Reading a minibinder's interface with a TNase-like domain

A phenylalanine sits in a loop of the target, flanked by glycines and basic residues, and offers its aromatic ring to whatever side chains can lie against it. The target is a TNase-like domain-containing protein, and the binder is a 63-residue miniprotein. Every structure and every effect on binding described here is predicted by computation, not measured.

Target sequence: MHEYKVNILRVVDGDTVDVDIDLGFGMWLRKERVRVMGIDTPESRTSDKMEKVFGLAAKNRLTSLLGAEAILHTQVSKKGEDMKGKFGRVLGNFVSLNGEKCAAVLIREGHAVAYQGGSKENIASKHLANRERLVREGAVVIPEELKTASIAPVKKIIEPVVESVGKSINEPVPATRKPAAKKKTKAKKKK

Starting binder: QSRLEQAFELIRYLYPQKEKRRKRRLRNAALAKRAGRPISEYDDDYDPDEGGEEADTLRVTFR

In silico complex, binder last:
Amino acid sequence: MHEYKVNILRVVDGDTVDVDIDLGFGMWLRKERVRVMGIDTPESRTSDKMEKVFGLAAKNRLTSLLGAEAILHTQVSKKGEDMKGKFGRVLGNFVSLNGEKCAAVLIREGHAVAYQGGSKENIASKHLANRERLVREGAVVIPEELKTASIAPVKKIIEPVVESVGKSINEPVPATRKPAAKKKTKAKKKK
Amino acid sequence: QSRLEQAFELIRYLYPQKEKRRKRRLRNAALAKRAGRPISEYDDDYDPDEGGEEADTLRVTFR
């Protein structure tokens, strides 16, 4: 494990940061993406609007912790991949210039859950408890449209169309047989 | 352990991973092109803000 001074280019998510790494000797490793090890944070770029509220909160908190420069303690993975199987990322943990261990702060404040990989089932309840805490403590304010969206009238119900595509089978067969045409099922119409 | 050895250890660690990522991205881009679909449907690591193909290379600069 080694440490490097880094310039923060942008915080992508509460656990993902783009940096330039000072290798020393006037050498820089440019535009590297760092995965913060040992935590999971809510996604900030998701279609799940409720999760996105908390993902943006975690992202914003990490941004404020890091500032423009930080210290990166790098780690290695035996398979060269992060906890989600992605390659080409620097793995490690940040220490702010005022000495704060950023992953520990995010966990302590309820923005992150400790996570070493594997099943997300065990951490799902911890994330939900963190949401309740962050709202109760005033760190996150849930937009009103998300609180009342379930009372909107149902205007239309669209059922998934299940279609069995039956077509004449085009399969190589021995020269002694031809496949029969398959029945075709109609798509279910919705009124 | 010298600072120079530490710098080369990081480069040695990252280089093969960048190659794996580049190969995966090229494969996923080819699949998306054949299907006529956005690459984001085929490459869950794709981020248009990351700098595209250049993000799959090591960029060492000197001052």

That phenylalanine is target Phe87. The binder's first helix runs from target Phe25 to this ring, an acidic loop faces target Arg10, Arg33 and Arg45, and a short strand pairs with the backbone of target Gly26, Trp28 and Arg30. Each mutant is made from, and compared with, the best design so far, called the reference. All mutations are in the binder, as are residues not marked as the target's.

The first mutant combines p.Arg3Asn, p.Lys20Ile, p.Leu58Phe and p.Arg63Asn, and its predicted affinity is lower. Each position keeps its partner, and Asn63, at the binder's tip, adds packing against target Trp28 and a hydrogen bond to target Arg30. Lys18 loses its hydrogen bond to the backbone of target Gly88, but the contacts give no clear reason for the drop.

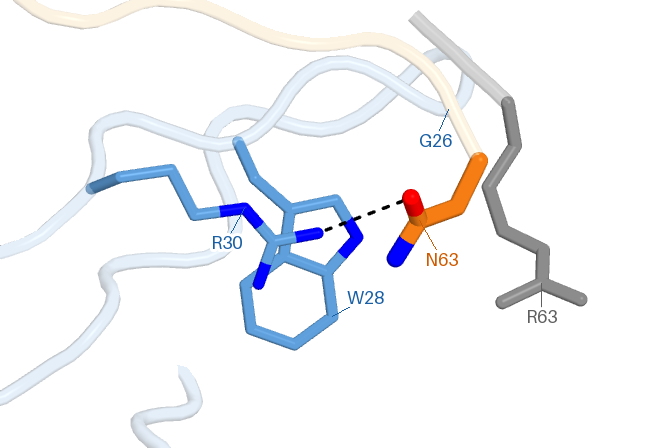
The p.Arg63Asn site beside target Gly26, Trp28 and Arg30, with the old side chain gray, the new one orange and the target blue. Only one of the repeated predictions is pictured each time, with dashes for its possible hydrogen bonds; the discussion ignores those that don't recur across predictions.

With p.Thr61Gln, predicted affinity is about the same. Glutamine preserves the strand's backbone pairing with target Trp28 and, like threonine, both touches and hydrogen-bonds to target Arg30.

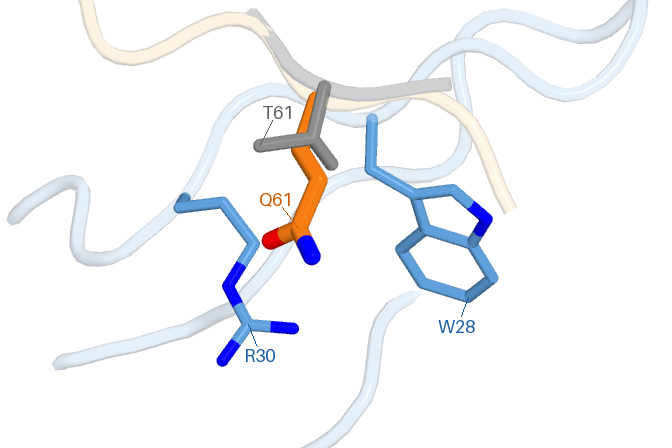
The p.Thr61Gln site with target Trp28 and Arg30.

Together, p.Glu9Gln, p.Leu10Ala, p.Asp49Gly and p.Leu58Lys give far lower predicted affinity. In the reference, Glu9 hydrogen-bonds to target His2, Leu10 rests on target Tyr4, Asp49 pairs with target Arg10, and Leu58 meets target Leu29. The mutant cannot be placed reliably, so the loss of nonpolar packing and a salt bridge is only a plausible cause.

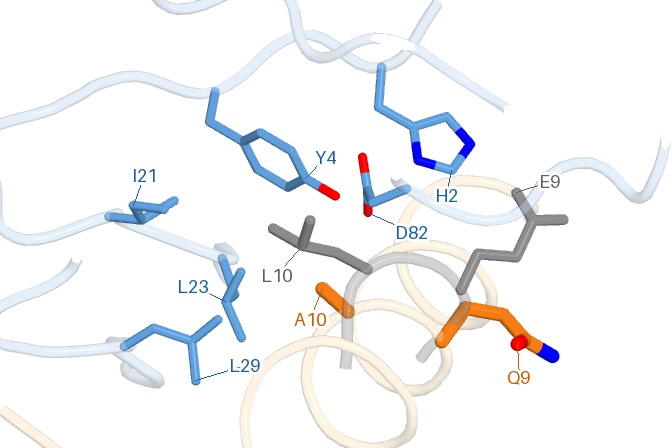
The p.Leu10Ala and p.Glu9Gln sites near target His2, Tyr4, Leu23 and Leu29.

The set p.Leu4Glu, p.Tyr13Ser, p.Arg21Asp and p.Arg59Asn also has far lower predicted affinity, and no trustworthy model of the complex emerges. It puts charge where Leu4 met target Phe25, removes the ring lying on target Val76 and Gly80, and shortens the side chains that reached target Phe87, Arg30 and Lys31. Any of these could contribute.

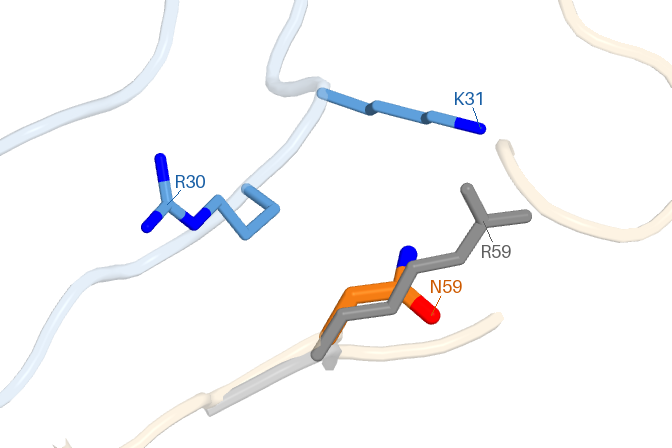
The p.Arg59Asn site with target Arg30 and Lys31.

Predicted affinity is essentially unchanged by p.Val60Ile. Either side chain only grazes target Met27, Trp28 and Leu29 from the strand, so the extra carbon probably has little to press against.

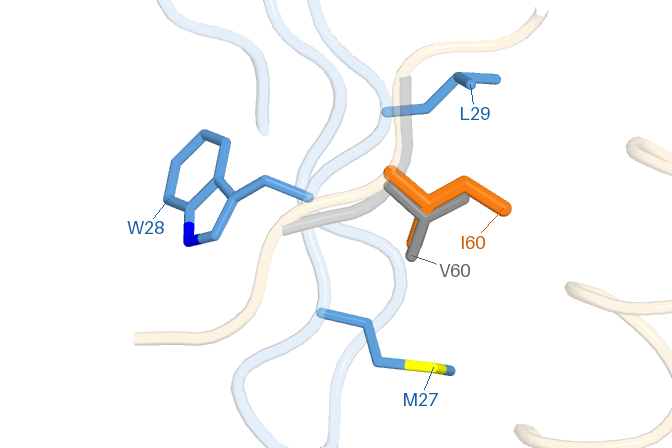
The p.Val60Ile site with target Met27, Trp28 and Leu29.

The loop mutation p.Thr57Lys leaves predicted affinity level. Lysine could in principle pair with target Glu32, but it stays as marginal as threonine. Elsewhere, Asp45 loses its salt bridge to target Arg89 at no evident cost.

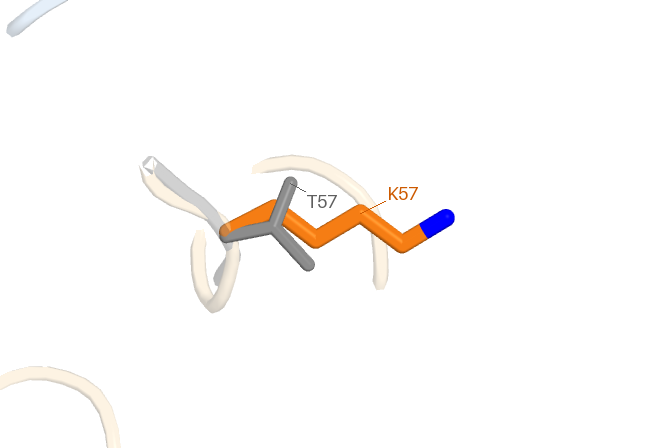
The p.Thr57Lys site on the binder.

For p.Arg3Lys, predicted affinity again holds steady. Both residues have a long hydrocarbon stem, and both lay it against target Phe25 from the start of the helix.

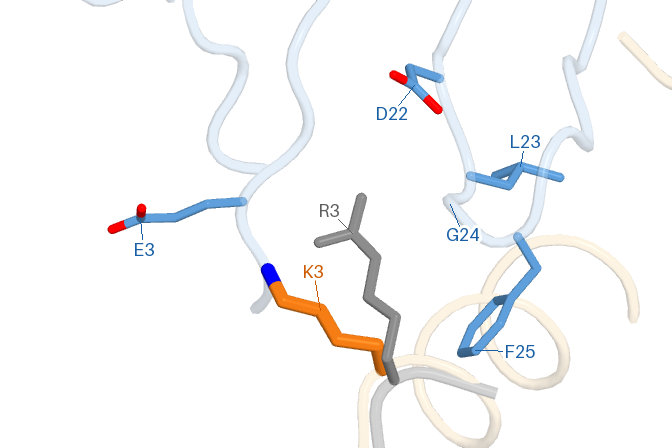
The p.Arg3Lys site near target Glu3, Leu23 and Phe25.

A mutant carrying p.Asp44Pro, p.Asp45Asn, p.Glu50Gln and p.Thr61Val has higher predicted affinity. In the loop, Pro44 stays peripheral, Asn45 trades salt bridges with target Lys86 and Arg89 for a hydrogen bond to the backbone of target Phe87, and Gln50 gives up the bridge to target Arg33. Val61, a good strand former, keeps the backbone pairing and still leans on target Arg30, without threonine's hydrogen bond. Arg24 now reaches target Phe87, and Glu54 pairs with target Lys31. The loop and strand may settle better, though no single mutation can be credited. All four are carried forward in the new reference.

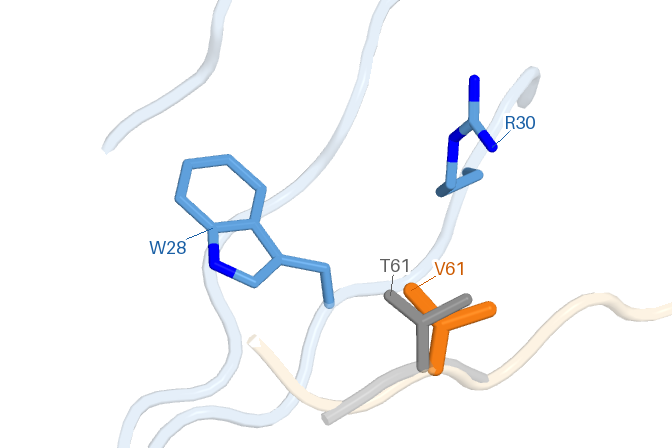
The p.Thr61Val site with target Trp28 and Arg30.

On this background, p.Lys20Met makes no appreciable difference to predicted affinity. Methionine covers target Phe87 as lysine does, suggesting that this helix position can do without its charge.

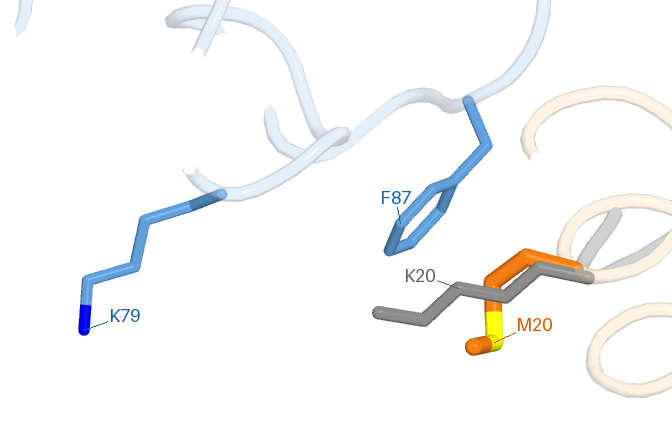
The p.Lys20Met site with target Lys79 and Phe87.

One turn along the helix, p.Arg24His gives about the same predicted affinity. Histidine's ring takes over arginine's contact with target Phe87, apparently an even exchange.

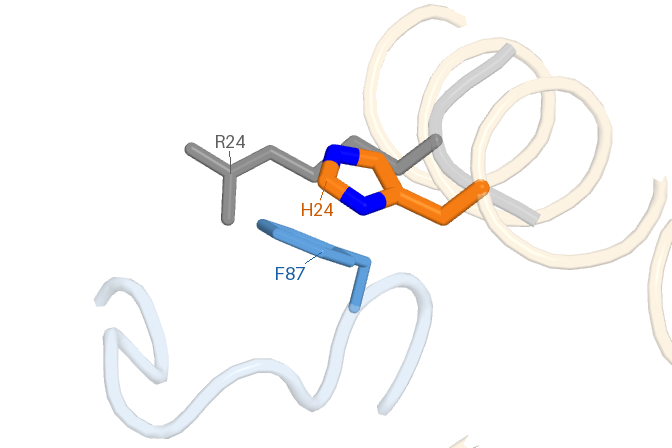
The p.Arg24His site with target Phe87.

Combining p.Ala7Ile, p.Leu10Pro, p.Asn45Gln and p.Pro48Val makes predicted affinity far lower and leaves the binder's placement uncertain. Leu10 had nestled against target Tyr4 and Leu29, and proline, lacking a backbone NH, tends to break a helix. It is a natural suspect, but isoleucine may also crowd target Leu23, and the loop mutations may disturb contacts around target Phe87.

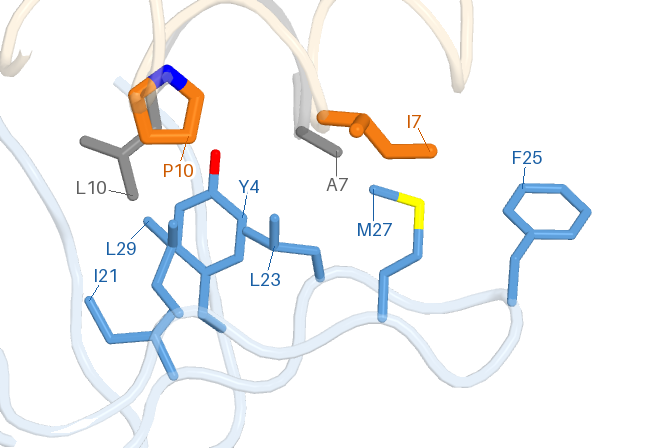
The p.Leu10Pro and p.Ala7Ile sites near target Tyr4, Leu23, Phe25 and Leu29.

At the N-terminus, p.Gln1Arg is neutral for predicted affinity. Glutamine only brushes target His2, and arginine finds no lasting partner. Ile11 also slips off target Leu23 without apparent penalty.

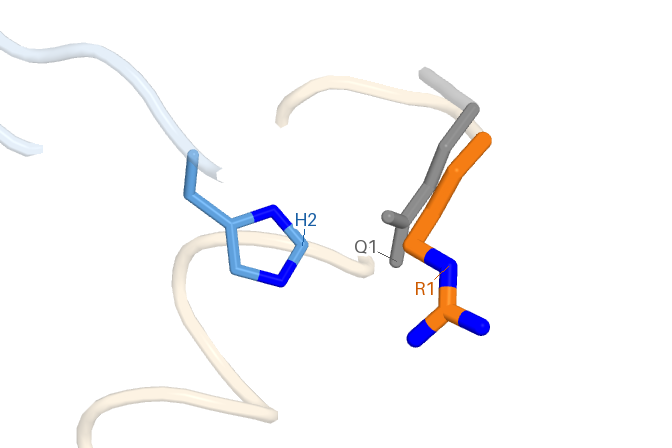
The p.Gln1Arg site with target His2.

Predicted affinity is far lower with p.Lys20Pro alone. Lysine lay against target Phe87, whereas the mutant has no dependable bound arrangement. Since methionine is tolerated here, and isoleucine kept the contact in the first mutant, the likely problem is proline's distortion of the helix.

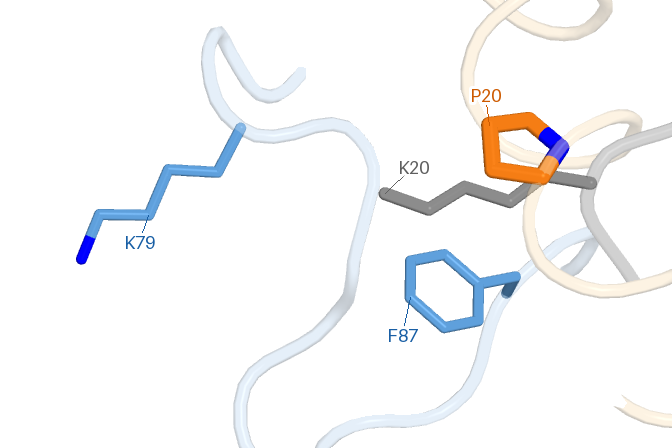
The p.Lys20Pro mutant laid onto the reference pose, with target Lys79 and Phe87.

With p.Pro16Glu, predicted affinity is higher, and the mutation joins the reference. Neither residue makes a steady contact with the target. Along the same helix, however, Gln6 gains a hydrogen bond to target His2, Tyr13 settles on target Gly80, and Leu14 meets target Glu32. Removing a mid-helix proline plausibly lets the whole binding face sit better.

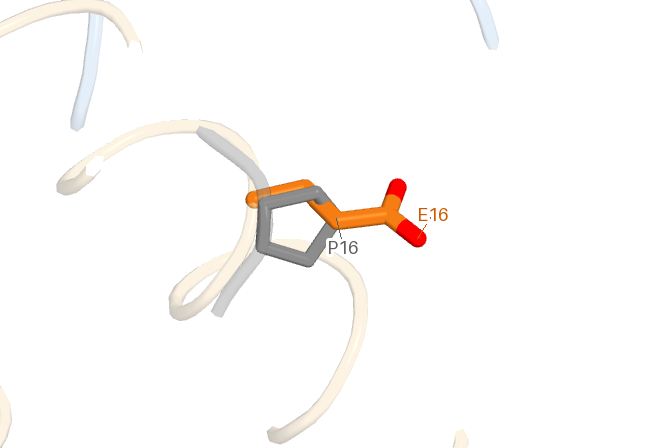
The p.Pro16Glu site on the binder.

The mutations p.Glu9His, p.Leu10Val, p.Asp47Glu and p.Val61Ile jointly lower predicted affinity. The binder shifts, His9 has no stable partner, and the shorter Val10 largely loses leucine's packing with target Tyr4, Leu29 and Val76. Glu47 keeps target Arg33 but exchanges target Arg45 and Lys189 for target Lys86. Ile61 adds contact with target Trp28, yet Ala7, Tyr13 and Leu14 all lose packing, so a loosened helix may be responsible.

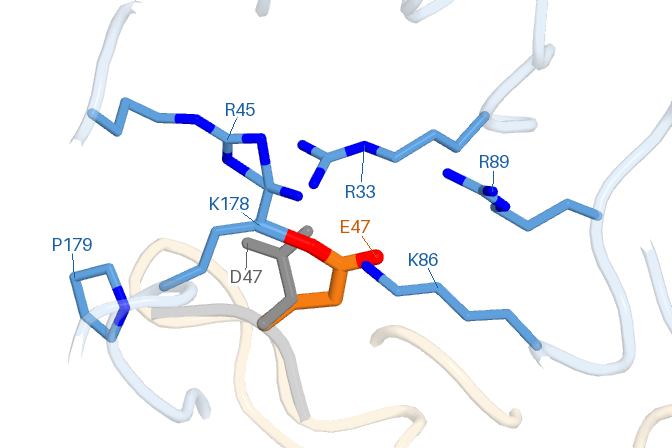
The p.Asp47Glu site, with the old binder laid onto the new pose, near target Arg33, Arg45, Lys86 and Arg89.

When p.Arg21Gln, p.Glu41Lys, p.Asp47Gly and p.Gln50Ala come together, predicted affinity is far lower. Gln21 retains arginine's contacts with target Phe87, while positions 41 and 50 had little or no contact to lose. Gly47 forfeits the salt bridges to target Arg33, Arg45 and Lys189, which makes it the likeliest cause, although it is not tested alone.

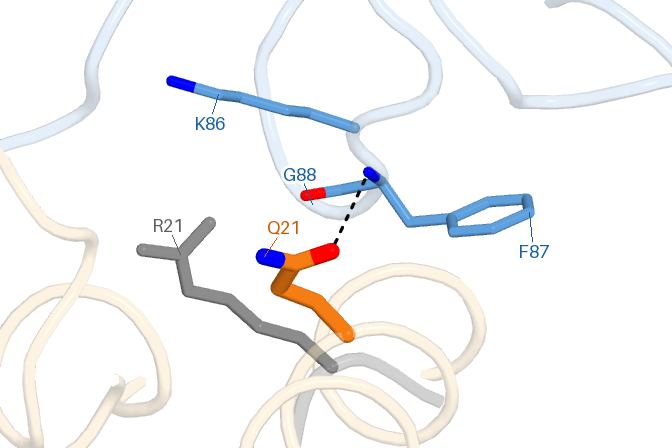
The p.Arg21Gln site with target Lys86, Phe87 and Gly88.

The single mutation p.Lys18Met yields far lower predicted affinity. Methionine is similar in length but uncharged, and the salt bridge to target Glu32 disappears. Neighbouring Gln17 also lets go of target Asp82, Phe87 and Gly88. The same substitution is tolerated at position 20, so the charge at 18 appears to have a particular role in anchoring the helix.

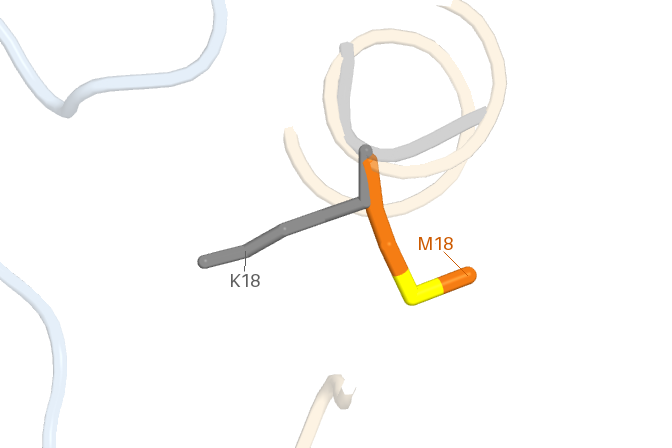
The p.Lys18Met site, with the old binder laid onto the new pose.

For p.Gln6Met, p.Ala7Met, p.Arg21Trp and p.Pro48Tyr, predicted affinity is far lower. Met6 and Trp21 still touch target His2 and Phe87, respectively, but lose the hydrogen bonds to them, and Tyr48 finds no steady partner. Met7 spreads from target Leu23 onto target Phe25 and Met27 as the binder shifts, while Tyr13, Leu14 and Gln17 lose packing. Added bulk may lever the helix out of place.

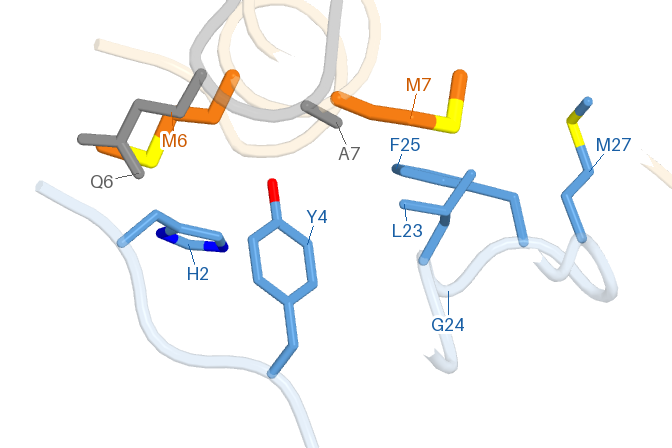
The p.Ala7Met and p.Gln6Met sites near target His2, Leu23, Phe25 and Met27.

The best design overall carries p.Pro16Glu, p.Asp44Pro, p.Asp45Asn, p.Glu50Gln and p.Thr61Val. Its predicted affinity is far higher than the starting binder's, and its interface is modelled with confidence.

Final binder: QSRLEQAFELIRYLYEQKEKRRKRRLRNAALAKRAGRPISEYDPNYDPDQGGEEADTLRVVFR

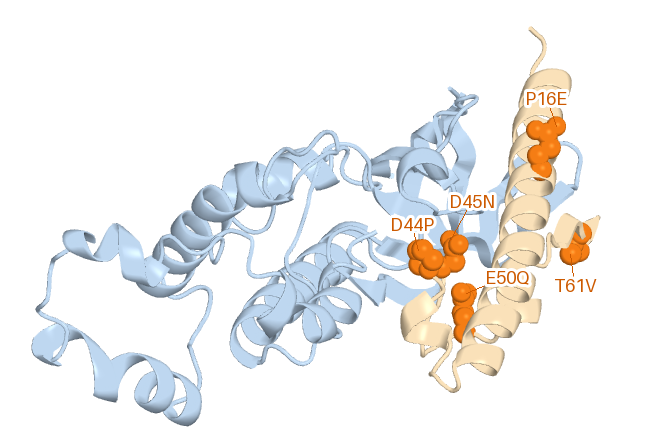
The whole final complex, with the target pale blue, the binder pale orange and side chains that differ from the start as orange spheres.

Against this target, the predictions favor an unbroken helix with a closely fitting nonpolar face: small Ala7 against target Leu23, Leu10 among target Tyr4, Leu29 and Val76, and Tyr13 over target Val76 and Gly80. Around target Phe87, they favor side chains that both pack and hydrogen-bond at 17 and 21, with more freedom at 20 and 24. They also favor a positive charge at 18 for target Glu32, acidic residues at 47 and 49 for the target's arginines, and a strand paired with target Trp28 and Arg30. Positions 45 and 50 can be neutral.

The clearest things to avoid, each seen in a single mutation, are proline at 16 or 20 and loss of the charge at 18. Shrinking Leu10, enlarging Ala7 and replacing Asp47 also look unfavorable in the predictions, though that evidence comes only from combined mutations.